The target is a TNase-like domain-containing protein from Entomomonas, and the sequence used here may be a single domain of it. The binding site combines a stretch of beta strand with a nearby loop.

Target sequence: MLNIFFCMILSVNNGGSLVANCRPENKYIKQEFNNITLMVADIDAPFNNQLYAEESKQNLTKLCLNKEAEVEVHLYNNQFIFGAVSCENKDVAKFQVASGMAKVSENSKFNDNIDSLLEYEQKAQNQKVGIWKNITPK

Starting design, a 71-residue minibinder: MNEDDYLYEIFIGNKKLAEFVKQTLEEKGFTVYLDDENILKIYYDPKKHSEEEIEKIISEAINAYFKYYRQ

Every structure and every effect on binding described here is predicted by computation, not measured.

At the start, the binder's first strand lies along target residues V73 to N77. Binder F11 and G13 form backbone hydrogen bonds with target Y76 and H74, respectively, and binder I12 rests against target L75. The binder's helices meet the target loop carrying K109 and F110, while binder R70 forms a salt bridge with target D112. Each new design is made from the best one so far, called the template, and is judged against it.

The first design, F11->V/I62->V, is predicted to impair binding. In the template, the ring of binder F11 lies among target N3, V73, H74, L75 and Y76, whereas I62, in the binder's second helix, only grazes target L75 and K109. The mutant has no reliable bound arrangement, so its contacts are unknown. Valine probably cannot cover the surface that the ring does, though the two mutations are not separated here.

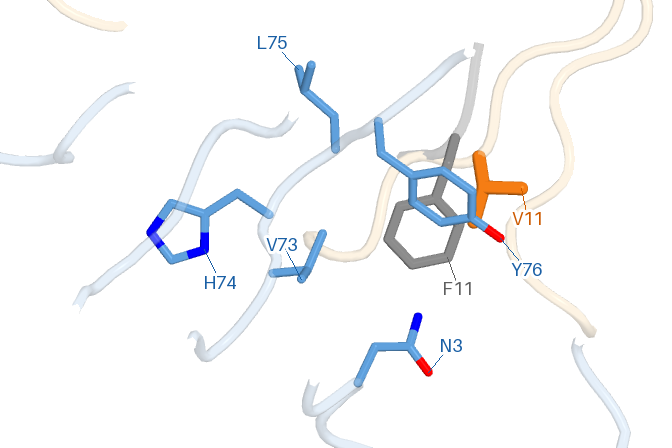
Binder mutation F11->V, with the old side chain in gray, the new one in orange, and target N3 and V73 to Y76 in blue. In every panel, a dashed line is a polar contact in that particular model; the discussion ignores those that don't recur across predictions.

With Y8->L/I10->M, predicted affinity decreases. Both positions lie on the binder's first strand and meet target N77, Y8 through a hydrogen bond and I10 through packing. Leucine has no hydroxyl to offer, and methionine is more flexible than the strand-favoring isoleucine. Either change might explain why this design cannot be placed on the target with confidence.

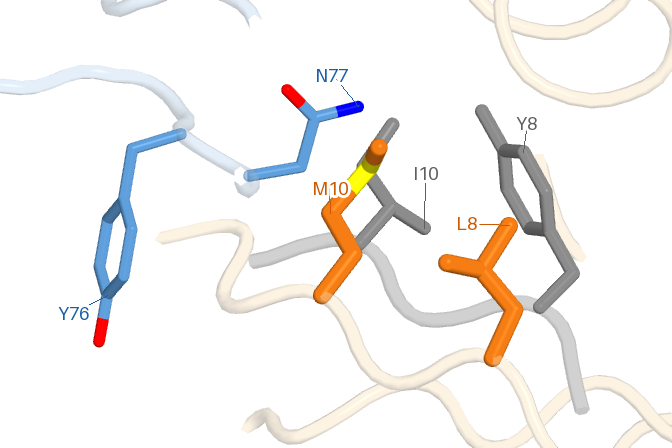
Binder mutations Y8->L/I10->M beside target Y76 and N77.

F66->Y comes out behind in the prediction. F66, in the binder's second helix, leans on target K109, whose long hydrocarbon stem can suit an aromatic ring. Tyrosine adds only a hydroxyl, yet the binding mode becomes uncertain. Perhaps that polar group finds too little room or no hydrogen-bonding partner.

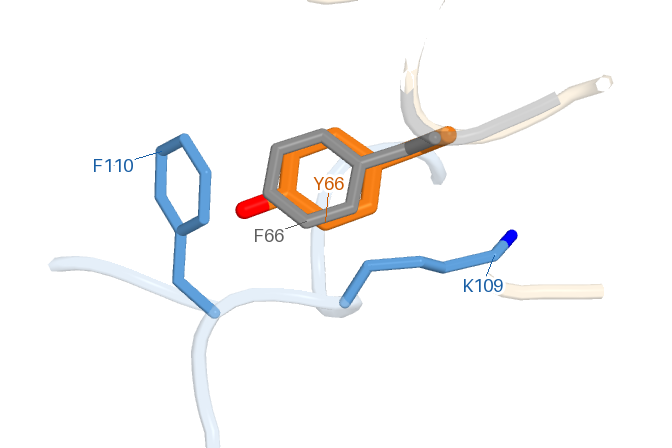
Binder mutation F66->Y with target K109 and F110.

The design E37->P/F66->M lowers predicted affinity. E37 sits in a binder loop and just brushes target Y28 and I29, and proline would restrict the backbone there. Methionine keeps position 66 nonpolar but lacks the flat face that phenylalanine presents to target K109. No dependable complex emerges. Together with the tyrosine result, this suggests a preference for phenylalanine, although the proline may share the blame.

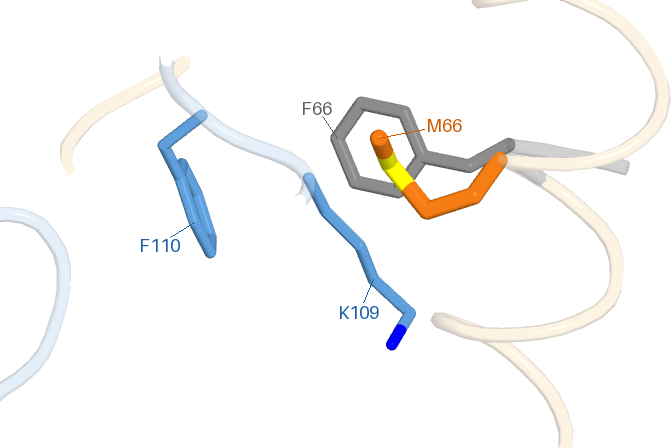
Binder mutation F66->M, overlaid on the template's pose, near target K109 and F110.

Predicted affinity decreases for I10->V/L17->F. Valine shortens the binder side chain that touches target N77, while phenylalanine enlarges the one that reaches from the binder's first helix to target F110. Two aromatic rings can pack well, but only with suitable space and orientation. The mutant's position is unresolved, and neither mutation can be singled out.

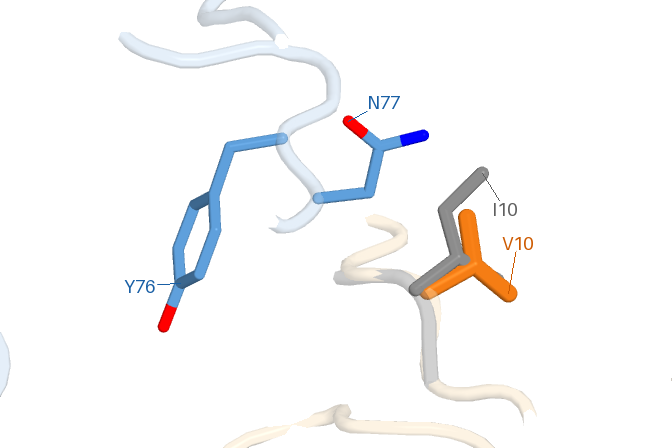
Binder mutation I10->V, overlaid on the template's pose, near target Y76 and N77.

On its own, L17->T is predicted to impair binding. Binder L17 gives target F110 a nonpolar partner, whereas threonine is shorter, partly polar and less comfortable in a helix. Loss of that hydrophobic contact is a reasonable inference, though there is no trustworthy bound model in which to check it.

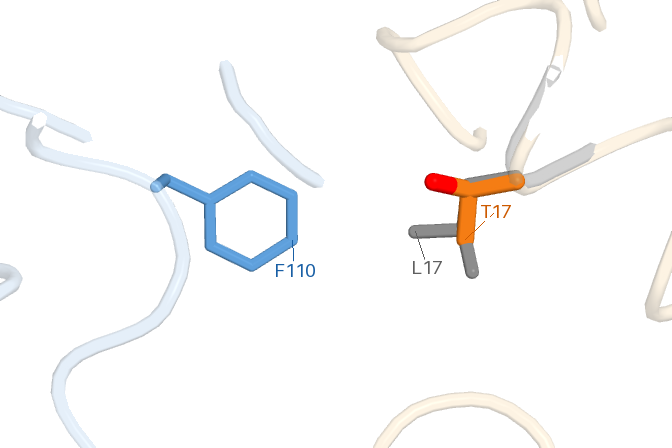
Binder mutation L17->T, superimposed on the template's pose, with target F110.

The design carrying I39->Y falls behind the template in the prediction. I39 belongs to the binder's third strand and makes only glancing contact with target Y76. A bulky tyrosine could crowd this spot or disturb the binder's own packing, but its placement is uncertain and the contacts do not settle the cause.

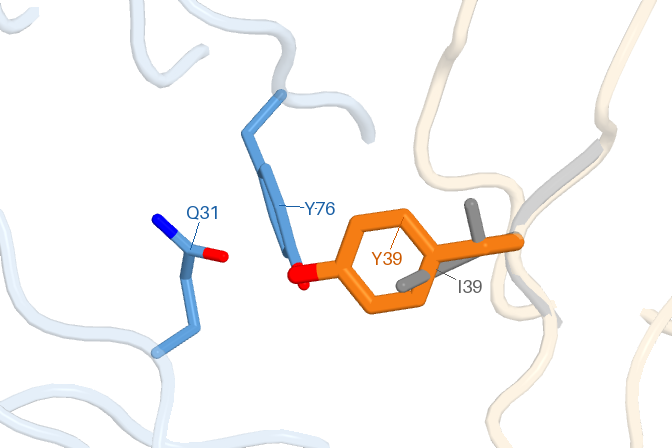
Binder mutation I39->Y, overlaid on the template's pose, with target Q31 and Y76.

L17->I decreases predicted affinity. Isoleucine matches leucine in size and is similarly hydrophobic, but it branches closer to the backbone. Where binder L17 sits against target F110, the mutant yields no convincing complex. Read alongside the threonine and phenylalanine designs, this suggests that leucine's shape, or its ease in a helix, matters beyond simple hydrophobicity.

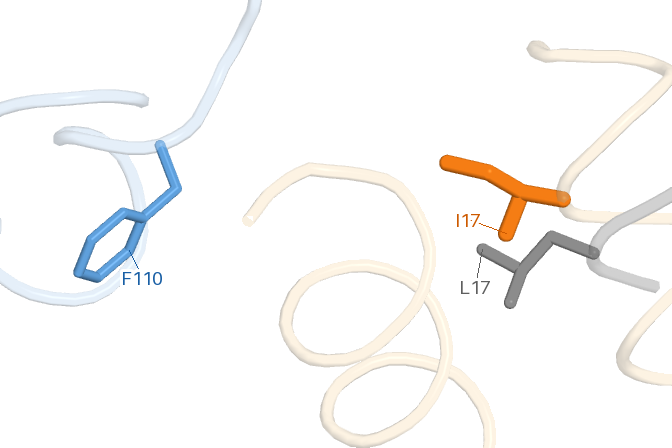
Binder mutation L17->I next to target F110.

The pair Y8->H/E9->V is predicted to impair binding. Binder Y8 hydrogen-bonds to target N77, which binder E9 only skims. Histidine can also form hydrogen bonds but has a shorter reach, and valine removes a negative charge from the strand. With the bound geometry in doubt, the loss cannot be assigned to either.

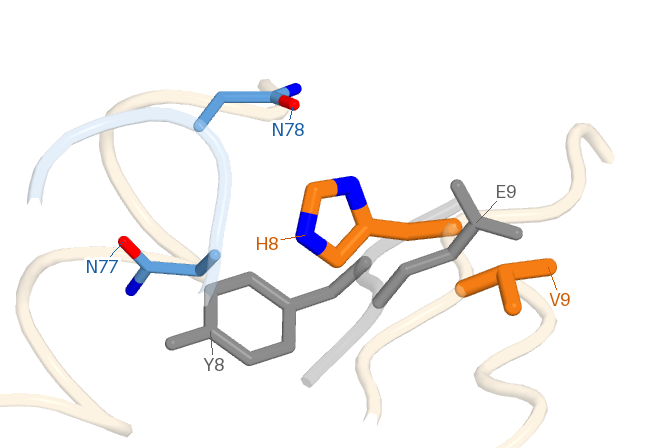
Binder mutations Y8->H/E9->V near target N77 and N78.

With I10->L/G13->S, predicted affinity increases. In the loop after the binder's first strand, S13 keeps glycine's backbone pairing with target H74, adds a hydrogen bond to the H74 backbone and nestles against that residue. Binder L10 now touches target L75, where isoleucine touched N77. Meanwhile, binder Y8 loses its bond to target N77, and binder F11 its packing against H74. Serine's small hydroxyl plausibly secures the end of the strand pairing, but leucine may contribute too. Both mutations enter the template.

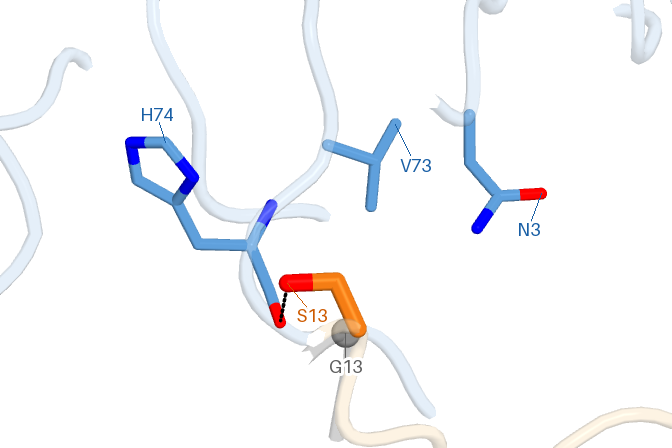
Binder mutation G13->S with target N3, V73 and H74.

Against this new template, F11->Y/E51->Q comes out behind in the prediction. Binder F11 is surrounded by target N3, V73, L75 and Y76, while E51, in the binder's second helix, hardly reaches target Q79. The mutant has no well-defined binding mode. The ring's central location makes it the likelier cause, though this pair alone cannot establish that.

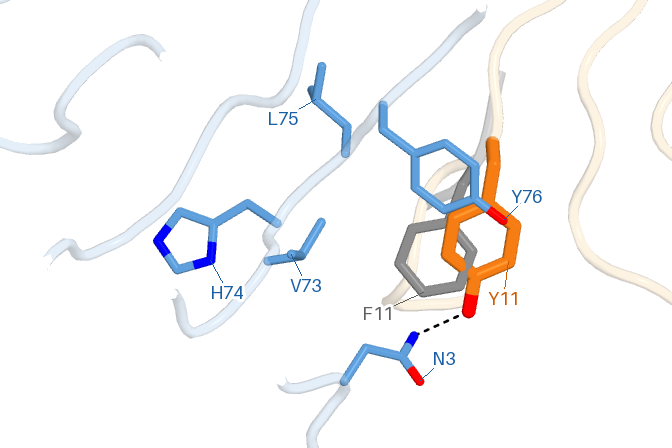
Binder mutation F11->Y among target N3, V73, H74, L75 and Y76.

F11->Y alone causes a large decrease in predicted affinity. Adding a hydroxyl is enough to leave the complex unresolved, possibly because it crowds the patch around target V73 and L75 or is cut off from water without a partner. The earlier valine design is also consistent with a close fit for phenylalanine. The contacts do not explain why the loss is smaller when E51->Q is present.

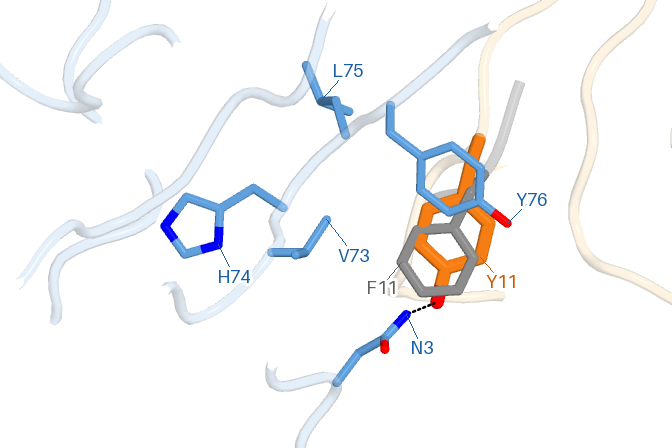
The single binder mutation F11->Y with target N3 and V73 to Y76.

N14->K is predicted to improve binding. N14, in the loop leading into the binder's first helix, has no persistent contact with the target, but K14 lies against target F110. Lysine's longer chain can offer a ring both a hydrocarbon surface and a positive charge. The model shows packing, so added reach is the simplest explanation. K14 is carried forward.

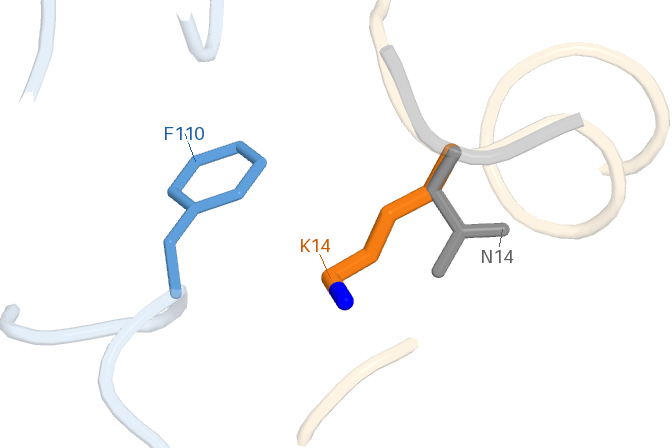
Binder mutation N14->K beside target F110.

For E55->I, predicted affinity increases greatly. Position 55 is in the binder's second helix, and neither side chain makes lasting contact with the target. The differences appear on the binder's first strand: Y8 regains its hydrogen bond to target N77, E9 gains a backbone hydrogen bond to N77, and L10 gains packing against target F80. Replacing a charge with a hydrophobic group may settle the binder's fold and so position the strand better, but that is an inference. I55 joins the template.

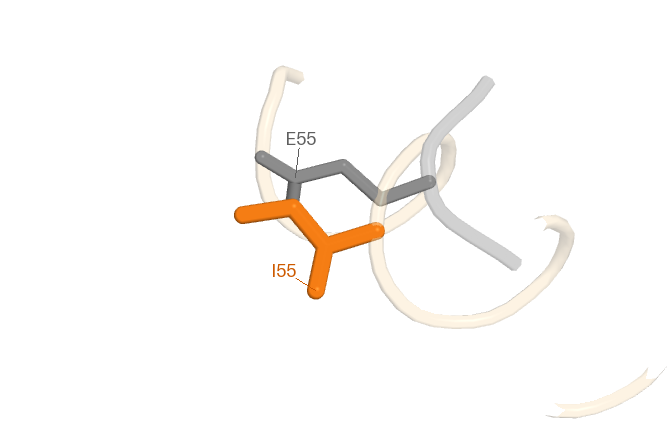
Binder mutation E55->I, with no target residue close enough to be drawn.

S13->L comes out far behind in the prediction. Binder S13 fits closely against target H74 and hydrogen-bonds to its backbone. Leucine is much larger and has no hydroxyl, and the mutant cannot be positioned reliably. Since glycine and serine both support the backbone pairing, lack of space is a likely reason.

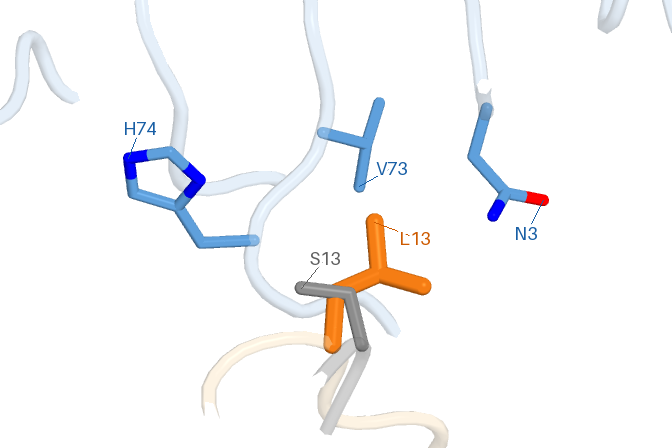
Binder mutation S13->L with target N3, V73 and H74.

The combination Y8->L/L17->V is predicted to impair binding severely. Binder L8 loses tyrosine's hydrogen bond to target N77, and the shorter V17 no longer reaches target F110. The losses spread: binder E9 lets go of target N77, L10 of F80, and I62 of F110. Binder F11 regains contact with target H74 and binder N63 hydrogen-bonds to target K109, but these evidently do not compensate. Both parts of the site are affected, and each mutation's share is unknown.

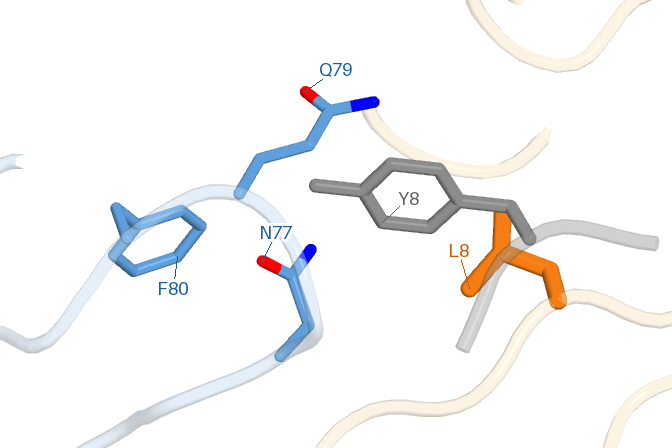
Binder mutation Y8->L near target N77, Q79 and F80.

Predicted affinity decreases sharply with R70->K. In the current template, R70, near the binder's C terminus, only lightly touches target K109 and no longer shows its initial salt bridge to target D112. K70 keeps the charge but holds no stable contact. Arginine's longer reach or broad guanidinium group may matter, although so small a contact change does not explain so large a loss.

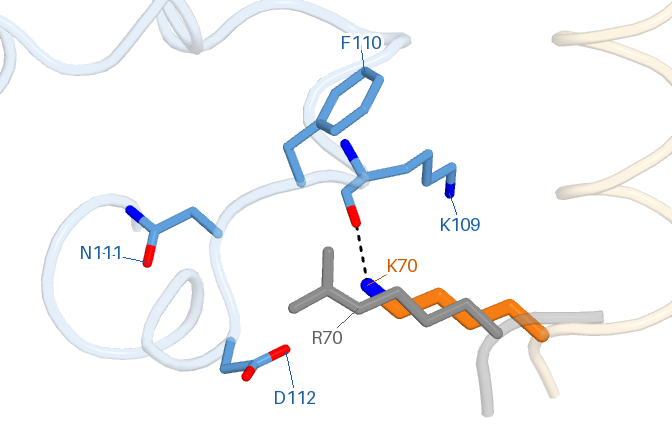
Binder mutation R70->K with target K109, F110, N111 and D112.

R70->L falls far behind the template in the prediction. Leucine removes both charge and length from the binder residue beside target K109, and the bound arrangement becomes uncertain. Because lysine also fares poorly, charge alone seems insufficient, and something particular to arginine appears to be favored.

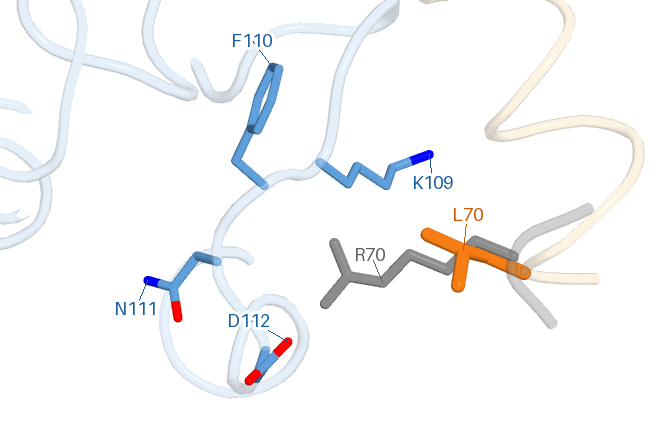
Binder mutation R70->L, overlaid on the template's pose, with target K109 to D112.

The best design overall carries I10->L/G13->S/N14->K/E55->I. It comes out far ahead of the starting design in the prediction, and its interface is modelled with confidence.

Final sequence: MNEDDYLYELFISKKKLAEFVKQTLEEKGFTVYLDDENILKIYYDPKKHSEEEIIKIISEAINAYFKYYRQ

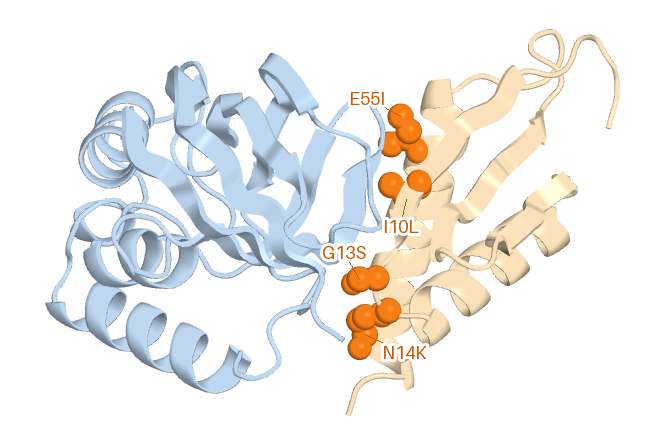
The whole final complex, with the target in pale blue, the binder in pale orange and the side chains that differ from the start as orange spheres.

For this target, the predictions favor a binder that pairs with the strand from H74 to N77 while covering the loop around F110. On the binder's strand, that means phenylalanine at 11 against target N3, V73, L75 and Y76, flanked by nonpolar L10 and I12 against target F80 and L75. Binder Y8 and E9 hold one end through hydrogen bonds to target N77, and a small hydrogen-bonding serine at 13 holds the other at target H74.

At the target's loop, the predictions favor surrounding F110 with binder K14, L17, I62 and F66, with F66 also covering target S108 and K109, and binder N63 resting on target N107. They also prefer isoleucine over glutamate at binder position 55 and arginine at 70, although neither has much direct contact. The changes to avoid, on predicted binding, are a hydroxyl on the ring at 11 or 66, a bulky residue at 13, a beta-branched residue at 17, tyrosine at 39, and lysine or leucine at 70. Shrinking F11 or replacing Y8 also looks unfavorable, though that evidence comes only from paired mutations.